Variants of a minibinder against an Asgard molybdopterin dinucleotide-binding domain

Our target was a molybdopterin dinucleotide-binding domain-containing protein from the Asgard group, or possibly one domain of it: MNDEGVNVVLTSGRTLKQGRGMELGKLNQEYIDAVAICEIDKSTFSALGVEEGDPVRIETTYGSVVVRSALDRRAEPGVAFIPCGPYANVILDSDTSESGMPGFKTMDAKILPAKGESILSTEELLKIMTEGS

The starting design was a 68-residue minibinder: SRLERIKRRARELLEMLEAVLAAAERAEGEGGELARRIRDAFMSVMDQIDSLMREYRKYKKDVAEANN

The predicted pose of the binder on its target:
Amino acid sequence: MNDEGVNVVLTSGRTLKQGRGMELGKLNQEYIDAVAICEIDKSTFSALGVEEGDPVRIETTYGSVVVRSALDRRAEPGVAFIPCGPYANVILDSDTSESGMPGFKTMDAKILPAKGESILSTEELLKIMTEGS
Amino acid sequence: SRLERIKRRARELLEMLEAVLAAAERAEGEGGELARRIRDAFMSVMDQIDSLMREYRKYKKDVAEANN
Repeated sequence: MNDEGVNVVLTSGRTLKQGRGMELGKLNQEYIDAVAICEIDKSTFSALGVEEGDPVRIETTYGSVVVRSALDRRAEPGVAFIPCGPYANVILDSDTSESGMPGFKTMDAKILPAKGESILSTEELLKIMTEGS
Repeated sequence: SRLERIKRRARELLEMLEAVLAAAERAEGEGGELARRIRDAFMSVMDQIDSLMREYRKYKKDVAEANN
């Protein structure tokens, strides 16, 4: 079961307007906490067998990334959301994030448990994307 | 090349991020205009990183399409 993951429709949108209240000593971590997250509907979250906050892997035809899971009790079944940002950019089509467009783009994705896997920092993610090609 | 320019920009942004985070550490506990400017600088750097990662993804897509 867990080795097949759970298929979802992955959505994304802009949520990064929150810099005003961030503690200066925690800027990097607060940013990661805000964007390295996937909000998952209740039925999918239950099928994954993970607890809130556990890391999950999101796979699409464009790539794979590990982020923190969160339960969204209001999400429709089979729908997940990742904020626009560096983590979403690993797995979403580059054309879905062009400026000026509403954040209504969707993609087929698979979510898997990722126990024991680390969520990369923005610095690490950028280095891997550009140095590993 | 396009990839070399992207990698060079990545190194520049990582240096800028380091500088902003260092400034934030020195100013921890400060409020007002200085704190606001540092938060704005941090978010500006992160927006630029986000844009670069989109550029990199498009580069990879273009290369894959050119190889078909």

Its two helices lay across a site that took in the target's Met22 to Tyr31, the area around Tyr62, Asn89 and the acidic Asp93 and Asp95, and a helix bearing Leu126 and Met129. All structures and outcomes here were computed, not measured. Each step was compared with the best variant so far, the working design. Changed residues are always the binder's, and the partners they touch are the target's.

We began with Lys61Arg, where the lysine formed salt bridges with target Asp93 and Asp95. After this change, predicted affinity was about the same. Arginine kept the charge and the Asp93 bridge, which may have sufficed. The start remained the working design.

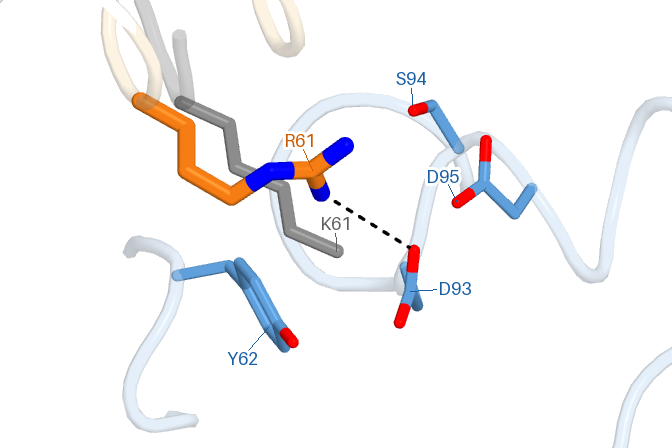
Lys61Arg, with the old side chain in gray, the new one in orange, and target Tyr62, Asp93 and Asp95 in blue. Here and below, any dashes link polar atoms that lie close in one sampled model; the description keeps to bonds found in a majority of the models.

Next the binder was altered by Ile6Met, at a first-helix position with no lasting target contact. Its modelled grip stayed much as it was. Methionine only grazed Met129, and binder Lys7 lost its hydrogen bond to Thr130. Isoleucine stayed.

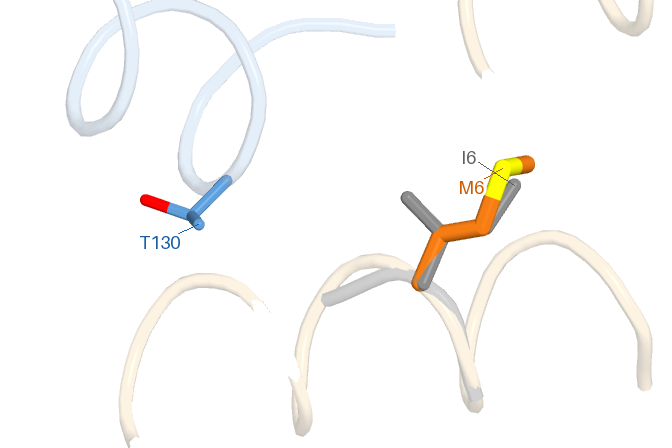
Ile6Met, shown with target Thr130.

Step three was Ala24Gly+Lys61Arg. The alanine, in the first helix, rested on target Leu24, while the lysine paired with Asp93 and Asp95. The combination greatly weakened predicted binding and was dropped. No reliable binding arrangement emerged, so contacts could not explain the loss.

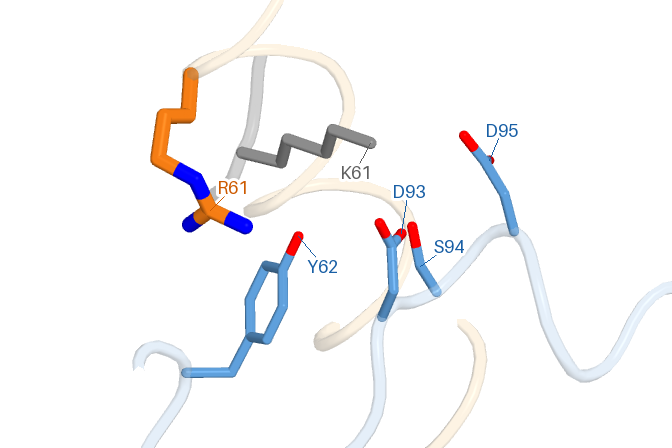
Lys61Arg near target Tyr62, Asp93 and Asp95, with the variant laid onto the earlier design's pose.

Then came Arg57Lys in the second helix, where arginine touched target Tyr62 and Ser94 and hydrogen-bonded to the Tyr62 backbone. The change had a roughly neutral influence on computed binding and was not kept. Lysine also reached the backbones of Asn89 and Val90, but extra hydrogen bonds may only have repaid the cost of shedding water.

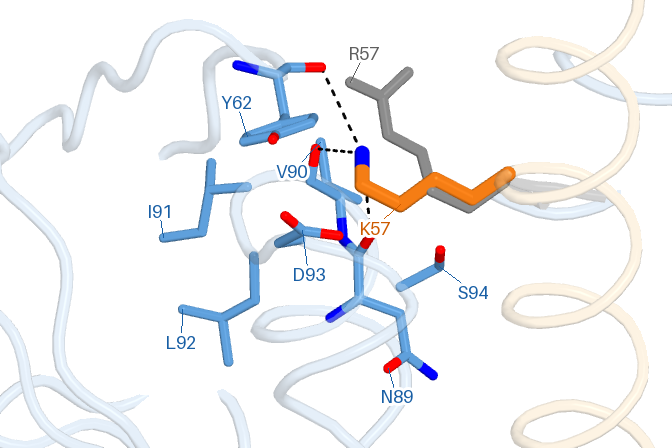
Arg57Lys among target Tyr62, Asn89, Val90, Leu92 and Ser94.

Step five was Lys7Asn+Leu17Arg+Glu28Asp. Lys7 bonded to the backbone of target Thr130, Leu17 lay against Glu123, and Glu28, in the binder's loop, met Gly25. The predicted hold came out neither tighter nor looser. Asn7 lost the bond, while Arg17 gained a salt bridge to Glu123 and a bond to Asn28, and Asp28 bonded to Gly25. Binder Phe42 also lost some packing, so gains and losses may have cancelled. None was retained.

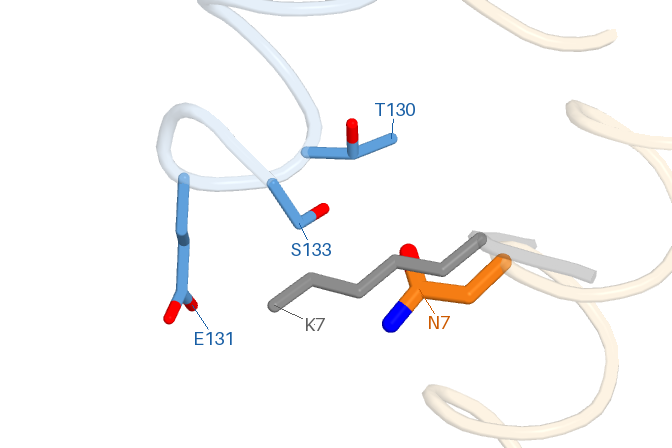
Lys7Asn beside target Thr130, Glu131 and Ser133.

In Ala24Gly+Asp50Ser+Arg57Met, the old alanine touched target Leu24, the aspartate hydrogen-bonded to Asn89, and the arginine to the Tyr62 backbone. After these changes, predicted affinity was higher, and this became the working design. Ser50 kept the Asn89 bonds and added packing against Pro86, Gly24 and Met57 made only light contact, and binder Lys58 paired with Asp95. A small, neutral hydroxyl may have suited that spot better than a carboxylate, though no single change could be credited.

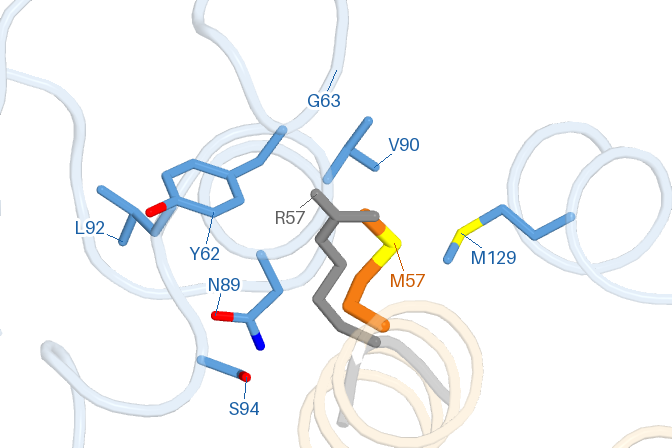
Arg57Met among target Tyr62, Asn89, Val90 and Ser94.

This binder was then altered by Lys61Arg, its lysine still bridging target Asp93 and Asp95. Its predicted grip tightened greatly, and the change was carried forward. Arginine gave up both bridges and lay against Tyr62, a good partner for its flat guanidinium group. Elsewhere, binder Leu3 reached Gly132 and Ser133, and binder Lys7 bonded to the Gly132 backbone. Since Ala24Gly+Lys61Arg alone had fared badly, the benefit apparently depended on Ser50, Met57 or both. Perhaps removing Arg57 had freed the tyrosine.

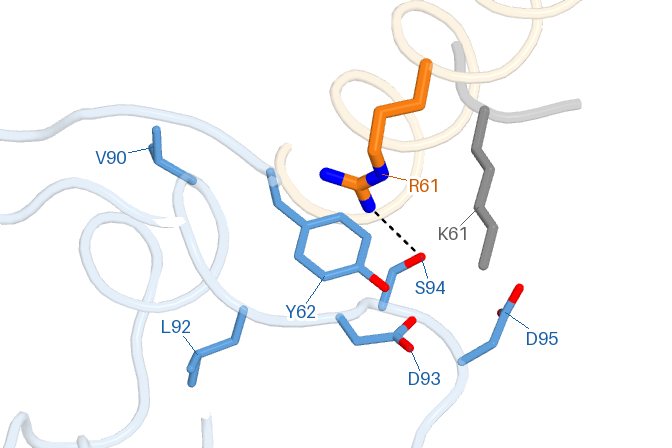
Lys61Arg with target Tyr62, Val90, Asp93 and Asp95.

Step eight, Ala10Leu, replaced a first-helix alanine lying against target Met129 and Thr130. It sharply weakened modelled binding and was discarded. Leucine touched Leu126 and Thr130, while binder Leu3 and Lys7 lost their links to the target's tail. The extra bulk probably displaced this end of the helix.

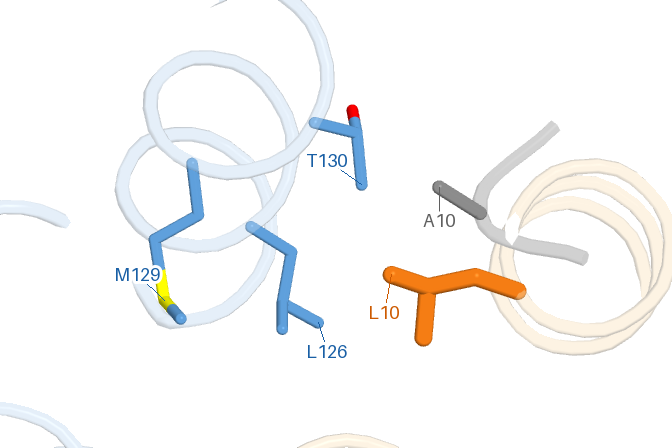
Ala10Leu facing target Leu126, Met129 and Thr130.

Next was Met53Gln+Arg54Ala. The methionine sat among target Asn89, Val90, Leu125 and Met129, and the arginine touched Asn89 and Ser94. The pair strongly disfavored predicted binding, gave no dependable docked structure, and was set aside. A polar amide in a largely greasy pocket was the likelier cause, although it was not tested alone.

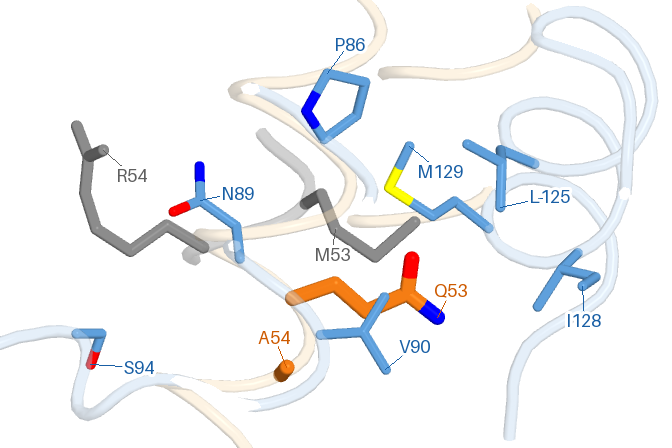
Met53Gln+Arg54Ala near target Asn89, Val90, Leu125 and Met129, with the variant overlaid on the earlier design's pose.

The tenth step was Leu14Ser, at a leucine touching target Glu123 and Leu126. The computed hold was neither tighter nor looser, and leucine stayed. Serine merely brushed Leu126, suggesting that this packing contributed little.

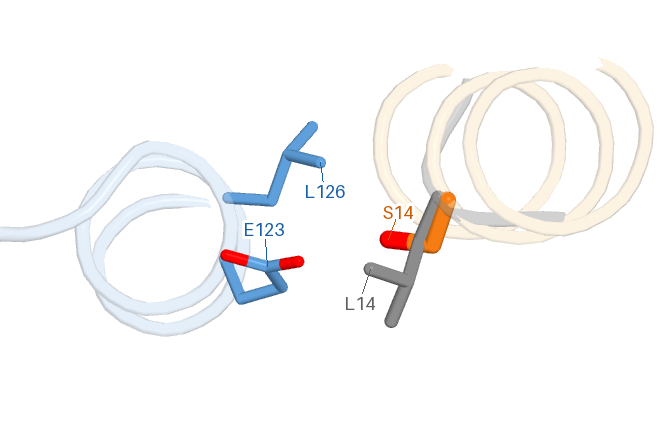
Leu14Ser opposite target Glu123 and Leu126.

In Lys7Asn+Leu52Tyr, the lysine had touched target Thr130 and bonded to the Gly132 backbone, and the leucine had rested on Met129. Afterward, predicted affinity was far lower, with no trustworthy placement of the binder, and both changes were dropped. Tyrosine may have been too large beside Met129. Asn7 had been tolerated in step five, but that was before the Gly132 bond existed, so either change could have mattered.

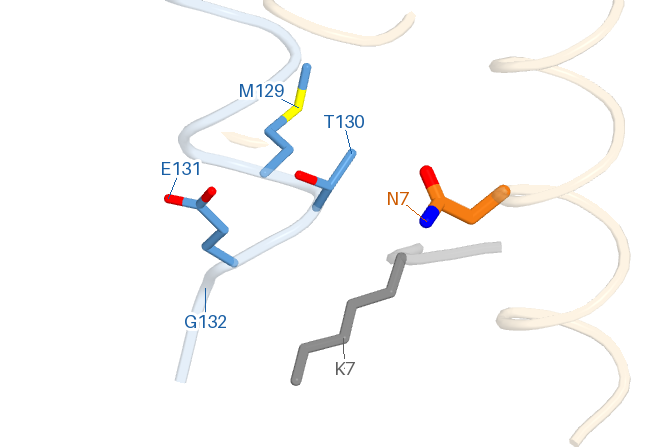
Lys7Asn near target Thr130 and Gly132, with the variant superimposed on the earlier design's pose.

The binder was next altered by Phe42Trp, at a second-helix ring nestled among target Met22, Leu27, Asn28 and Tyr31. Its modelled grip was essentially unchanged. Tryptophan kept all those partners except Met22, so the patch seemed to accept either aromatic. Phenylalanine remained.

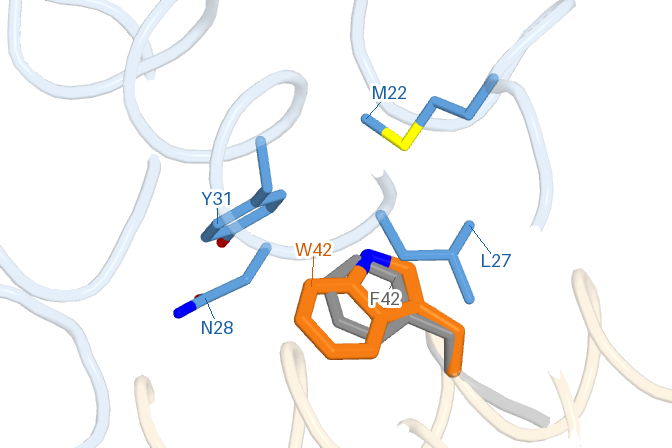
Phe42Trp among target Met22, Leu27, Asn28 and Tyr31.

Step thirteen was Ile49Val+Arg54Ala, where isoleucine met target Leu126 and arginine met Asn89 and Ser94. The pair improved predicted binding and entered the working design. Valine still touched Leu126, alanine still touched Asn89, and binder Leu17 gained contact with Thr122. Smaller side chains may have let the helices settle better, though the contacts did not show which change mattered.

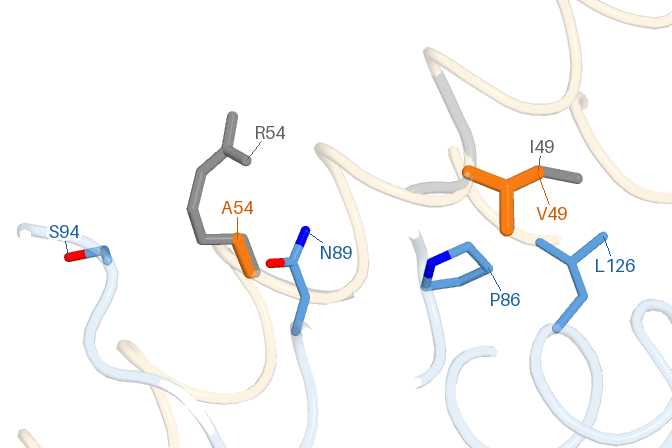
Ile49Val+Arg54Ala with target Pro86, Asn89, Ser94 and Leu126.

Then came Leu14Phe+Phe42Trp+Met43Arg. Leu14 touched target Glu123 and Leu126, Phe42 filled the patch around Leu27, and Met43 leaned on Tyr31. Together the changes disfavored computed binding and were rejected. Both new rings kept broadly similar partners, but Arg43 left Tyr31 and only skimmed Gln18. With Phe42Trp neutral earlier, that lost packing was a plausible cause, though the bulk of Phe14 could not be excluded.

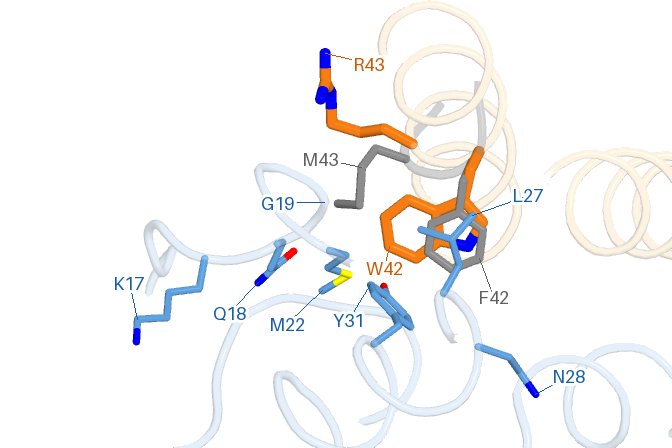
Phe42Trp+Met43Arg near target Gln18, Met22, Leu27 and Tyr31.

Step fifteen was Phe42Ala+Ser50Asp+Ala54Ser. The ring occupied that same patch, the serine hydrogen-bonded to target Gly85 and Asn89, and the alanine touched Asn89. The predicted hold was looser, so the working design stood. Ala42 scarcely reached Leu27, Asp50 lacked the Gly85 backbone bond, and Ser54 made only faint contact. Losing the ring and restoring the charge may both have cost something.

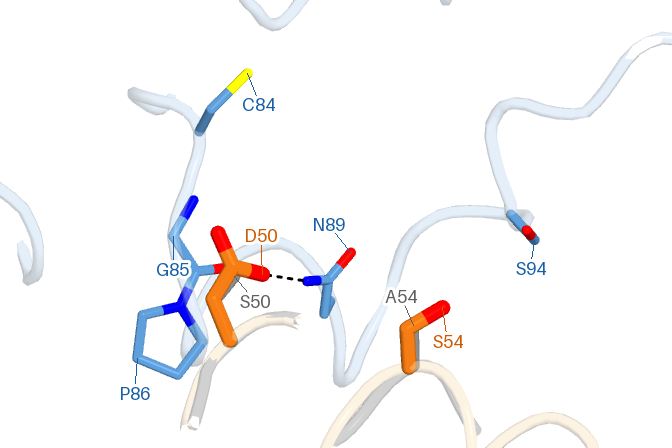
Ser50Asp+Ala54Ser beside target Gly85, Pro86, Asn89 and Ser94.

In Lys7Arg+Glu28Lys+Asp40Glu, the old lysine touched target Thr130 and Gly132, the glutamate touched Gly25, and the aspartate had no regular partner. After these changes, expected affinity was about the same, and none was adopted. Arg7 preserved the Gly132 bond, Lys28 still met Gly25, and Glu40 stayed clear of the target. Charge at binder position 28 seemed to matter little.

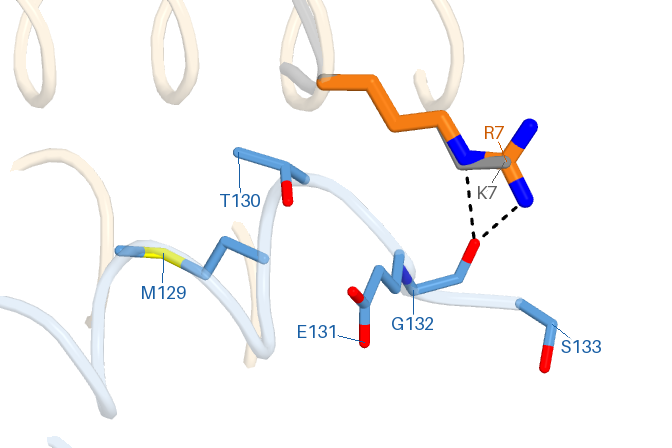
Lys7Arg alongside target Thr130, Gly132 and Ser133.

The binder was then altered by Met46Val+Met57Phe, where Met46 lay against target Tyr31 and Thr122, and Met57 against Val90. Its predicted grip loosened, and both methionines stayed. Val46 no longer reached Thr122, and although Phe57 kept Val90, binder Met53 lost contact with Asn89 and Val90. Valine may have been too short, or the ring may have crowded Met53.

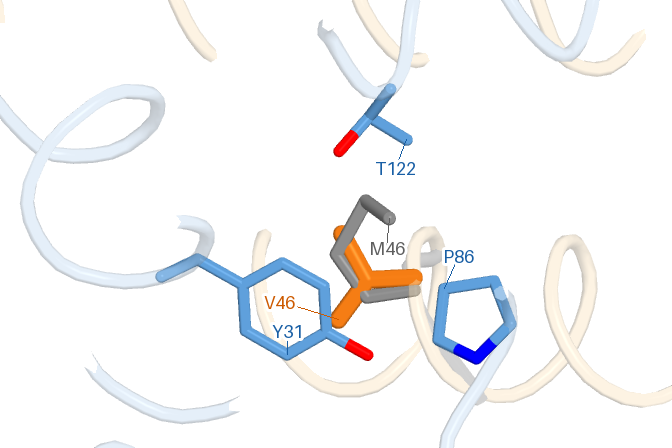
Met46Val with target Tyr31, Pro86 and Thr122.

The best design overall came from step thirteen. It carried Ala24Gly+Ile49Val+Asp50Ser+Arg54Ala+Arg57Met+Lys61Arg and was predicted to bind far better than the start, through a confidently modelled interface. Its sequence was: SRLERIKRRARELLEMLEAVLAAGERAEGEGGELARRIRDAFMSVMDQVSSLMAEYMKYKRDVAEANN

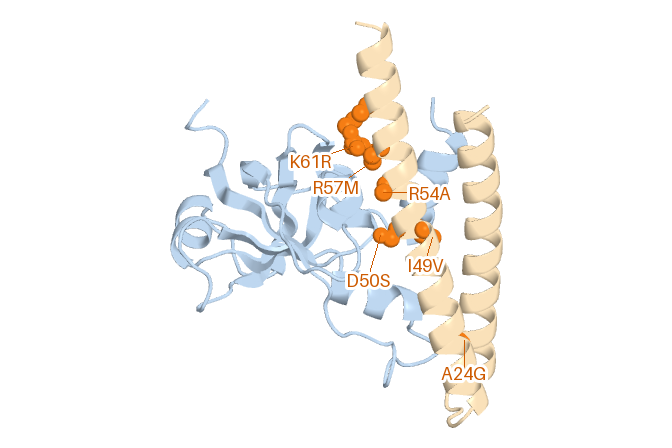
The final complex, with the target in pale blue, the binder in pale orange, and side chains that differ from the start as orange spheres.

So what did this target want from a binder? The predictions favored a mostly hydrophobic face on the second helix: an aromatic at 42 against target Leu27 and Tyr31, methionines at 43 and 46 beside Tyr31, Met53 and Met57 against Val90, and Leu52 against Met129. They favored small residues in between, with Val49, Ala54 and a hydrogen-bonding Ser50, although each arrived with other changes. Arginine at 61, against target Tyr62, helped only once Ser50 and Met57 were present. On the first helix, they favored a small residue at 10 and a lysine or arginine at 7 that reached the backbone of the target's tail.

The things to avoid were bulk at binder position 10 and, judging only from combined changes, rings at 52 or 57, polar side chains at 43 or 53, and shortened ones at 42 or 46. Additional hydrogen bonds and salt bridges were no guarantee of stronger predicted binding.